Designing a minibinder against glutathione-specific gamma-glutamylcyclotransferase

This site on glutathione-specific gamma-glutamylcyclotransferase posed a problem of mixed chemistry. Its strands and helices presented nonpolar side chains among lysines, glutamates and amides, so a binder had to cover greasy surface without stranding polar groups away from water. Edits to an 88-residue helical minibinder were tried in turn, each on the best design so far, called the current lead. None of the structures or outcomes was tested experimentally; all are model predictions.

Target sequence: MDRAMEPAVLESKLSESETKFLWVFGYGSLCYKPGFEFNKAILGFVNGFQRRFWQGNVTHRGTKEQPGRVATLIEDSDGVVHGVAYAISGEAAIPYLNHRECQQGGYIAKIVDFHSEKGECFKVMIYVACPANEHWLGDSEIDDIAGEIISSKGPSGHNVEYLIRLAEFMRLHFPGKHDAHLFSLEDRVLALVKENQMCLDTLMGSGEGCITFIRRANSRETSPTQDRRNGRQDTFEGTTEGSSSRLRCLNI

Starting binder sequence: GDDFDLDDLDDGDLSEEAWQIMLLILIKMMQKAKELGRPLTPEDVREILEEVAREFPDFDPSEFDPEEMAKVRTYRQARRYFLRLLRR

The first design carried L24H in the binder's first helix, where Leu24 lay against the target's strand residues Ala109, Lys110, Ile111 and Met125. Following L24H, the complex was predicted to be less stable, and the starting design remained the current lead. The variant could not be placed reliably on the target. A polar imidazole ring probably suited this largely nonpolar patch poorly.

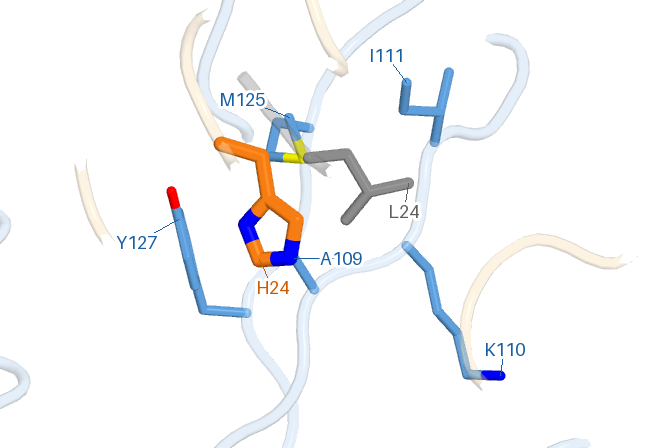
L24H near target Ala109, Ile111 and Met125, with the old side chain in gray, the new one in orange and target residues in blue. Here and below, any dashes link polar atoms that lie close in one sampled model; the text goes by what most predictions agree on, which may be fewer bonds.

Farther along that helix, K34W replaced a lysine that hydrogen-bonded to the backbone of target Glu101. The edit greatly helped predicted binding, and this design became the current lead. Trp34 rested on target Gln103, and the binder shifted. Its Gln20 gained a hydrogen bond to the backbone of target Phe21 and contact with target Trp23, its Ile21 reached target Ile111, and its Trp19 left target Phe21 and Leu22. The benefit may have come from both the broad indole surface and the reseated helix.

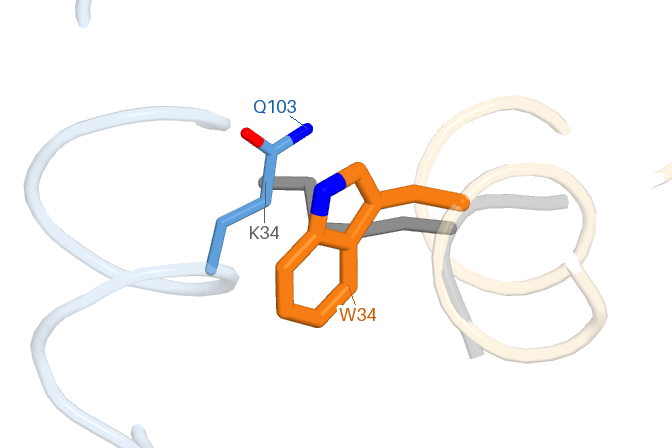
K34W beside target Gln103.

L24I changed the binder leucine that now touched target Ala109, Ile111 and Met125. Once it was introduced, the design became a far weaker binder in the prediction, so leucine stayed. No dependable binding arrangement emerged. Isoleucine is just as greasy as leucine but branches closer to the backbone, which suggested that shape mattered here as well as hydrophobicity.

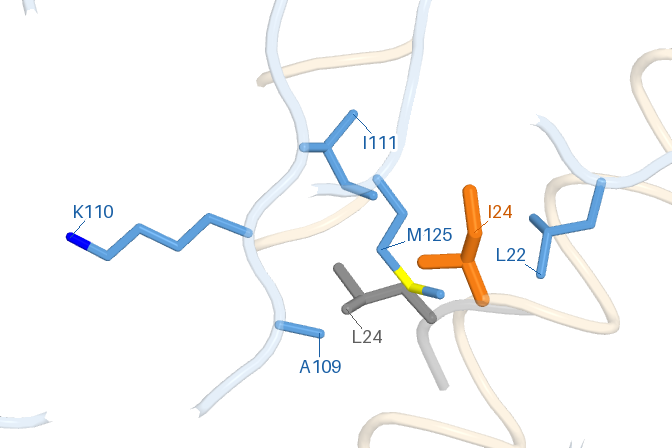
L24I among target Leu22, Ala109, Lys110, Ile111 and Met125.

W34Q exchanged the binder's indole, which lay on target Gln103, for an amide. The predicted consequence was greatly weakened binding, and tryptophan was retained. The model could not settle where this variant sat. Glutamine can form hydrogen bonds, but it likely offered too little rigid surface to replace the rings.

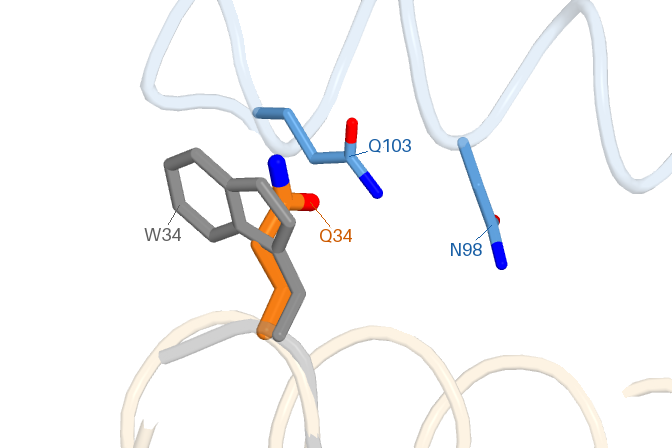
W34Q with target Asn98 and Gln103.

In the binder's second helix, E55D shortened a glutamate that only grazed target Ile111. All told, the variant was predicted to bind far more weakly, and it was dropped. Its placement was uncertain, and so marginal a contact did not explain the loss. Aspartate keeps the charge but is less favorable in helices, so an effect on the binder's own structure was possible.

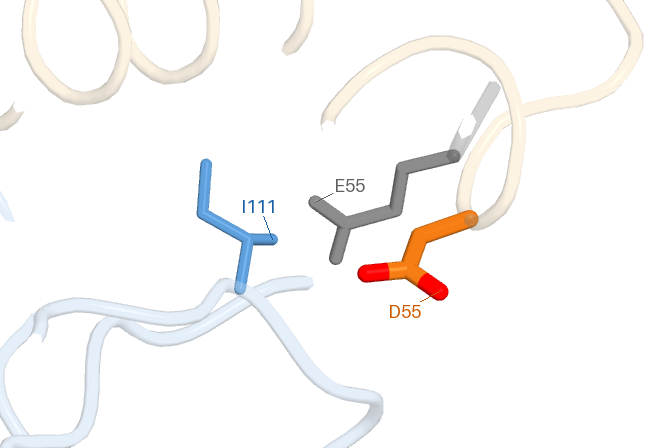
E55D near target Ile111.

W34Y put a different aromatic residue in place of the binder tryptophan touching target Gln103. In this variant, the modelled hold on the target was far weaker, and the current lead stood. Tyr34 still met Gln103, while the binder moved and its Met30 gained contact with target Asn98. These contacts did not account for the decline, though the smaller ring may have seated the helix less well.

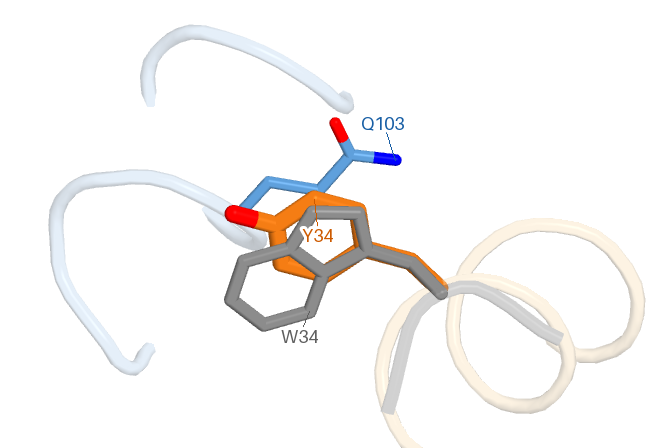
W34Y beside target Gln103.

L14K lay early in the binder's first helix, where the backbone of Leu14 hydrogen-bonded to target Lys20. Following L14K, the computed complex was more stable, making L14K/K34W the current lead. The binder repositioned, and Lys14 made no persistent contact with the target. Any benefit was therefore probably indirect: lysine tolerates water better than leucine and might have offset some of the negative charge in the binder's aspartate-rich opening stretch.

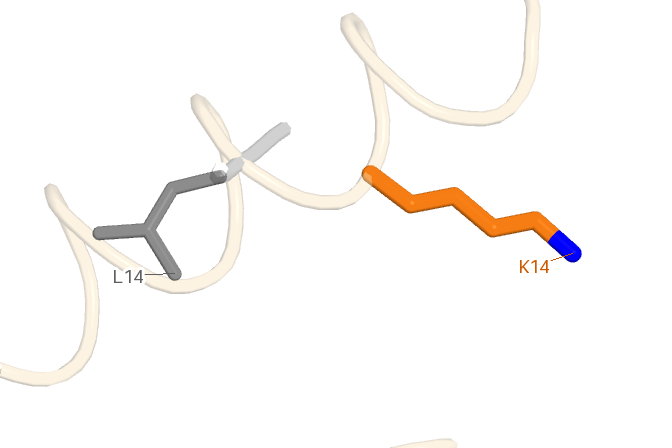
L14K on the binder.

Nearby, G12S added a small polar side chain at a binder position with no lasting target contact. It made little difference to predicted binding and was not kept. Ser12 also stayed clear of the target, although binder Arg76 lost its packing against target Glu91. The position apparently had room for either small residue.

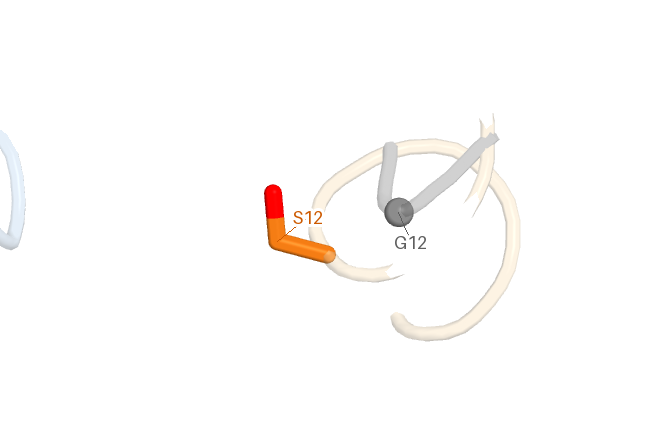
G12S on the binder.

L26Y enlarged a first-helix leucine that just brushed target Ile94. With it in place, the design was predicted to be neither appreciably tighter nor weaker as a binder, and the current lead was unchanged. Tyr26 made fuller contact with Ile94, but the binder shifted, separating its Met30 from that same isoleucine and its Tyr75 from target Gly90. The local gain and the losses elsewhere may have cancelled.

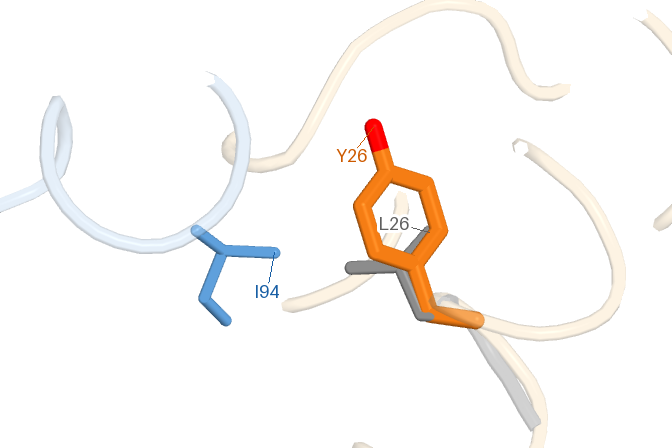
L26Y beside target Ile94.

L23M altered the middle of the same helix, where binder Leu23 nestled against target Leu22 and Ile94. The computed consequence was roughly preserved binding, and the edit was not carried forward. Met23 kept those partners. As the binder adjusted, its Ile27 reached target Ala109, while its Met30 left target Ile94 and its Tyr75 left target Gly90. Flexible, nonpolar methionine seemed an adequate substitute for leucine.

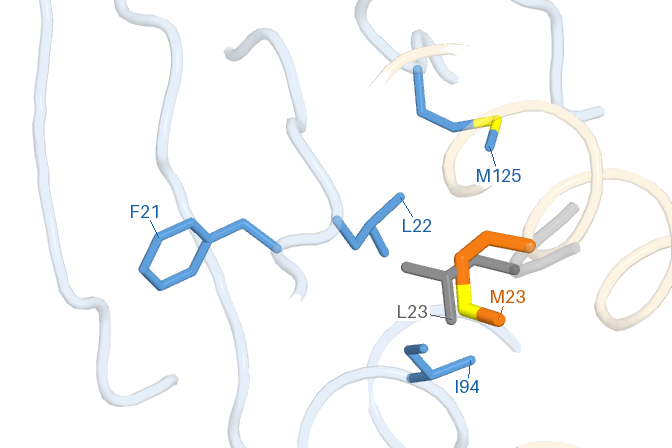
L23M among target Phe21, Leu22, Ile94 and Met125.

L6A trimmed a binder loop residue that had no consistent partner on the target. Overall, the variant was expected to bind about as before, so Leu6 remained. Alanine found no partner either, suggesting that the larger side chain had contributed little to the interface.

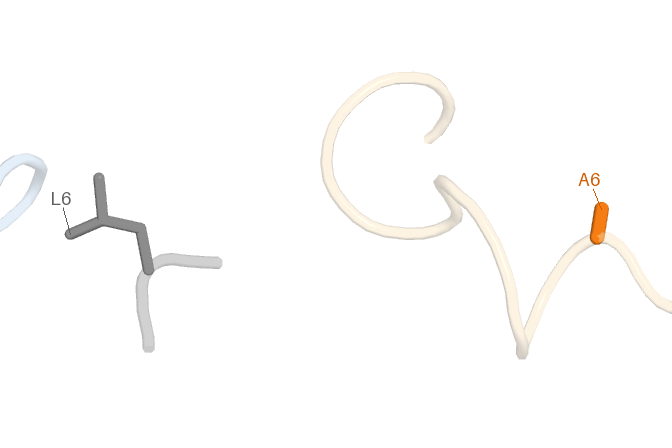
L6A on the binder.

I27N placed an amide in the first helix, where binder Ile27 leaned on target Met125. The binder's predicted hold was weaker, and isoleucine stayed. Asn27 only skimmed target Ile94, Asn98, Cys102, Ala109 and Tyr127. Binder Gln31 and Trp34 gained hydrogen bonds to target Asn98 and Gln103, respectively, and binder Leu26 met target Ile94. However, binder Ile21, Leu24 and Met30 lost their respective contacts with target Ile111, Met125 and Ile94. New hydrogen bonds, which must compete with water, probably could not repay the lost nonpolar packing.

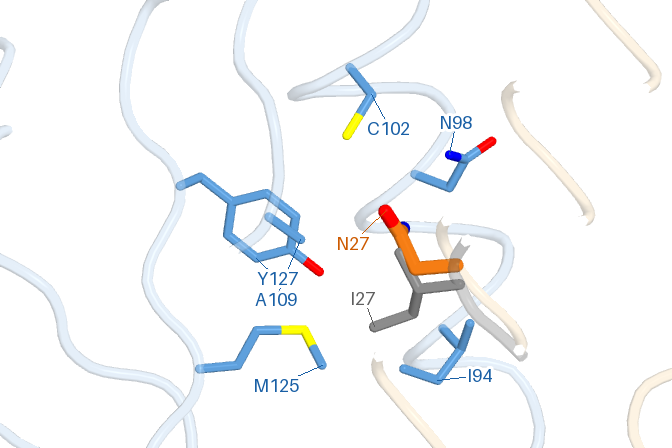
I27N with target Ile94, Asn98, Cys102, Ala109, Met125 and Tyr127.

W34L substituted an aliphatic side chain for the binder's indole on target Gln103. Following this edit, the modelled complex was less stable, and the design was set aside. Leu34 still touched Gln103, but binder Arg76 no longer packed against target Glu91. Together with the lysine, glutamine and tyrosine results, this suggested that tryptophan's size and shape supplied something that hydrophobicity or aromaticity alone did not.

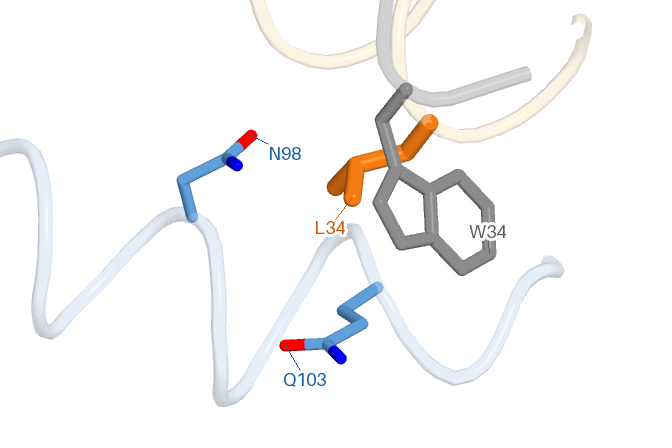
W34L with target Asn98 and Gln103.

R73G removed a charged side chain from a binder loop, at a position that did not steadily engage the target. It left predicted binding essentially unchanged and was not adopted. Gly73 was likewise disengaged, so neither the lost charge nor the added flexibility appeared to matter much.

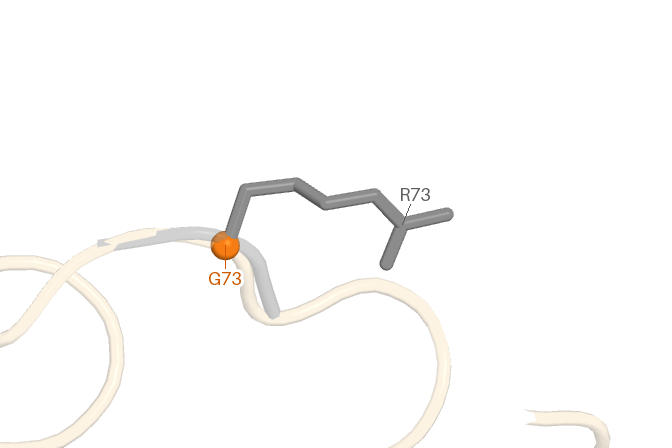
R73G on the binder.

S15Q lengthened a first-helix residue that hydrogen-bonded to target Lys20. Once it was introduced, the design was computed to bind about as tightly as the current lead, which kept its serine. Gln15 also bonded to Lys20. A hydroxyl and an amide can each accept a hydrogen bond, and the flexible lysine could plausibly accommodate either length.

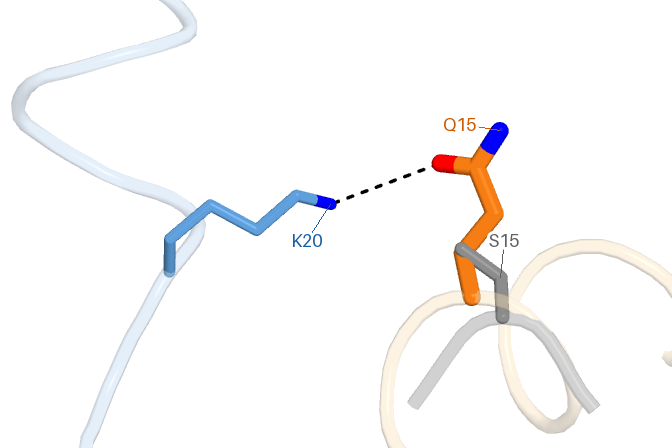
S15Q beside target Lys20.

L23R brought a positive charge to the binder position resting on target Leu22 and Ile94. The predicted consequence was severely weakened binding, and the edit was discarded. No trustworthy placement was found. Arginine likely paid a high price for shedding water against nonpolar partners, a cost that leucine and methionine avoided.

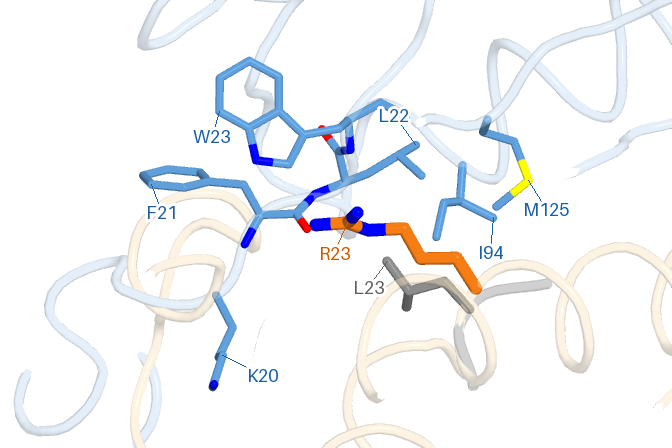
L23R among target Lys20, Phe21, Leu22, Trp23, Ile94 and Met125.

E17W replaced a first-helix glutamate lying alongside target Lys123. All told, the variant bound far more weakly in the model, so glutamate was kept. Trp17 still lay against Lys123, but the binder moved. Although no salt bridge had been seen there, losing a negative charge near the lysine may have hurt, as may the added bulk.

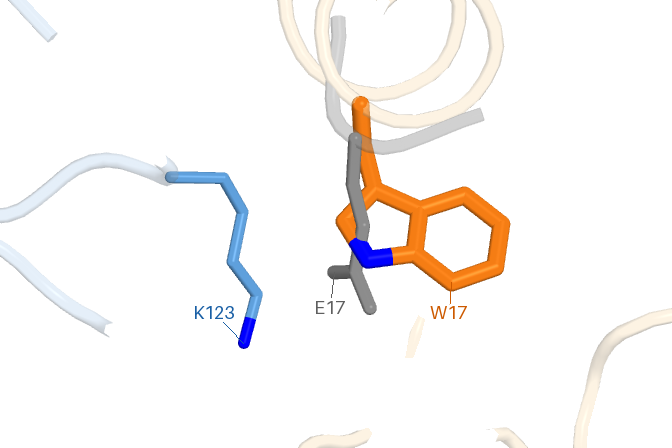
E17W beside target Lys123.

L23F introduced an aromatic ring where binder Leu23 contacted target Leu22 and Ile94. In this variant, the predicted hold on the target was weaker, and the current lead stood. Phe23 kept those contacts and added target Phe21 and Gly90. Yet the binder shifted, its Ser15 lost the hydrogen bond to target Lys20, and its Arg76 lost both packing and a salt bridge with target Glu91. The rigid ring apparently fitted only at the expense of interactions elsewhere.

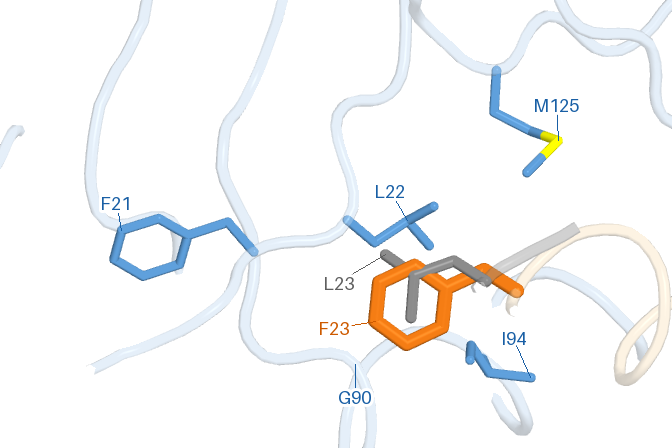
L23F among target Phe21, Leu22, Gly90, Ile94 and Met125.

The best design overall was L14K/K34W, which had a confidently modelled interface and was predicted to bind far better than the starting design.

Final binder sequence: GDDFDLDDLDDGDKSEEAWQIMLLILIKMMQKAWELGRPLTPEDVREILEEVAREFPDFDPSEFDPEEMAKVRTYRQARRYFLRLLRR

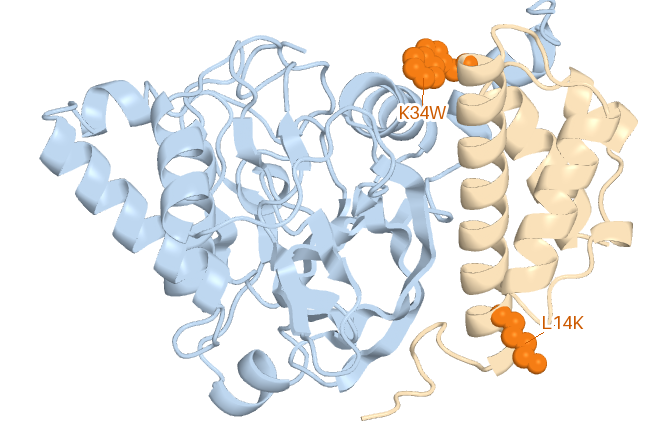
The final complex, with the target in pale blue, the binder in pale orange and the L14K/K34W side chains as orange spheres.

The predictions favored a binder whose first helix presented a closely fitted nonpolar face. That meant leucine or methionine at position 23 against target Leu22 and Ile94, leucine at 24 against target Ala109, Ile111 and Met125, and isoleucine at 27 against target Met125. Tryptophan at 34, on target Gln103, outperformed every alternative tried. Lysine was preferred to leucine at 14, despite lacking a steady target partner.

Around that core, the predictions favored glutamate at binder positions 17 and 55 and accepted serine or glutamine at 15 for bonding to target Lys20. In the final model, binder Gln20 bonded to the backbone of target Phe21 and Trp23, binder Ile21 and Phe56 covered target Ile111, binder Met30 and Tyr75 met target Ile94, and binder Arg76 paired with target Glu91, though none of these was varied. Edits at binder positions 6, 12, 26 and 73 changed little. The changes to avoid, according to the predictions, were polar or charged residues in the nonpolar core, a bulky ring at 17 or 23, smaller residues at 34, and even the seemingly conservative swaps to isoleucine at 24 and aspartate at 55.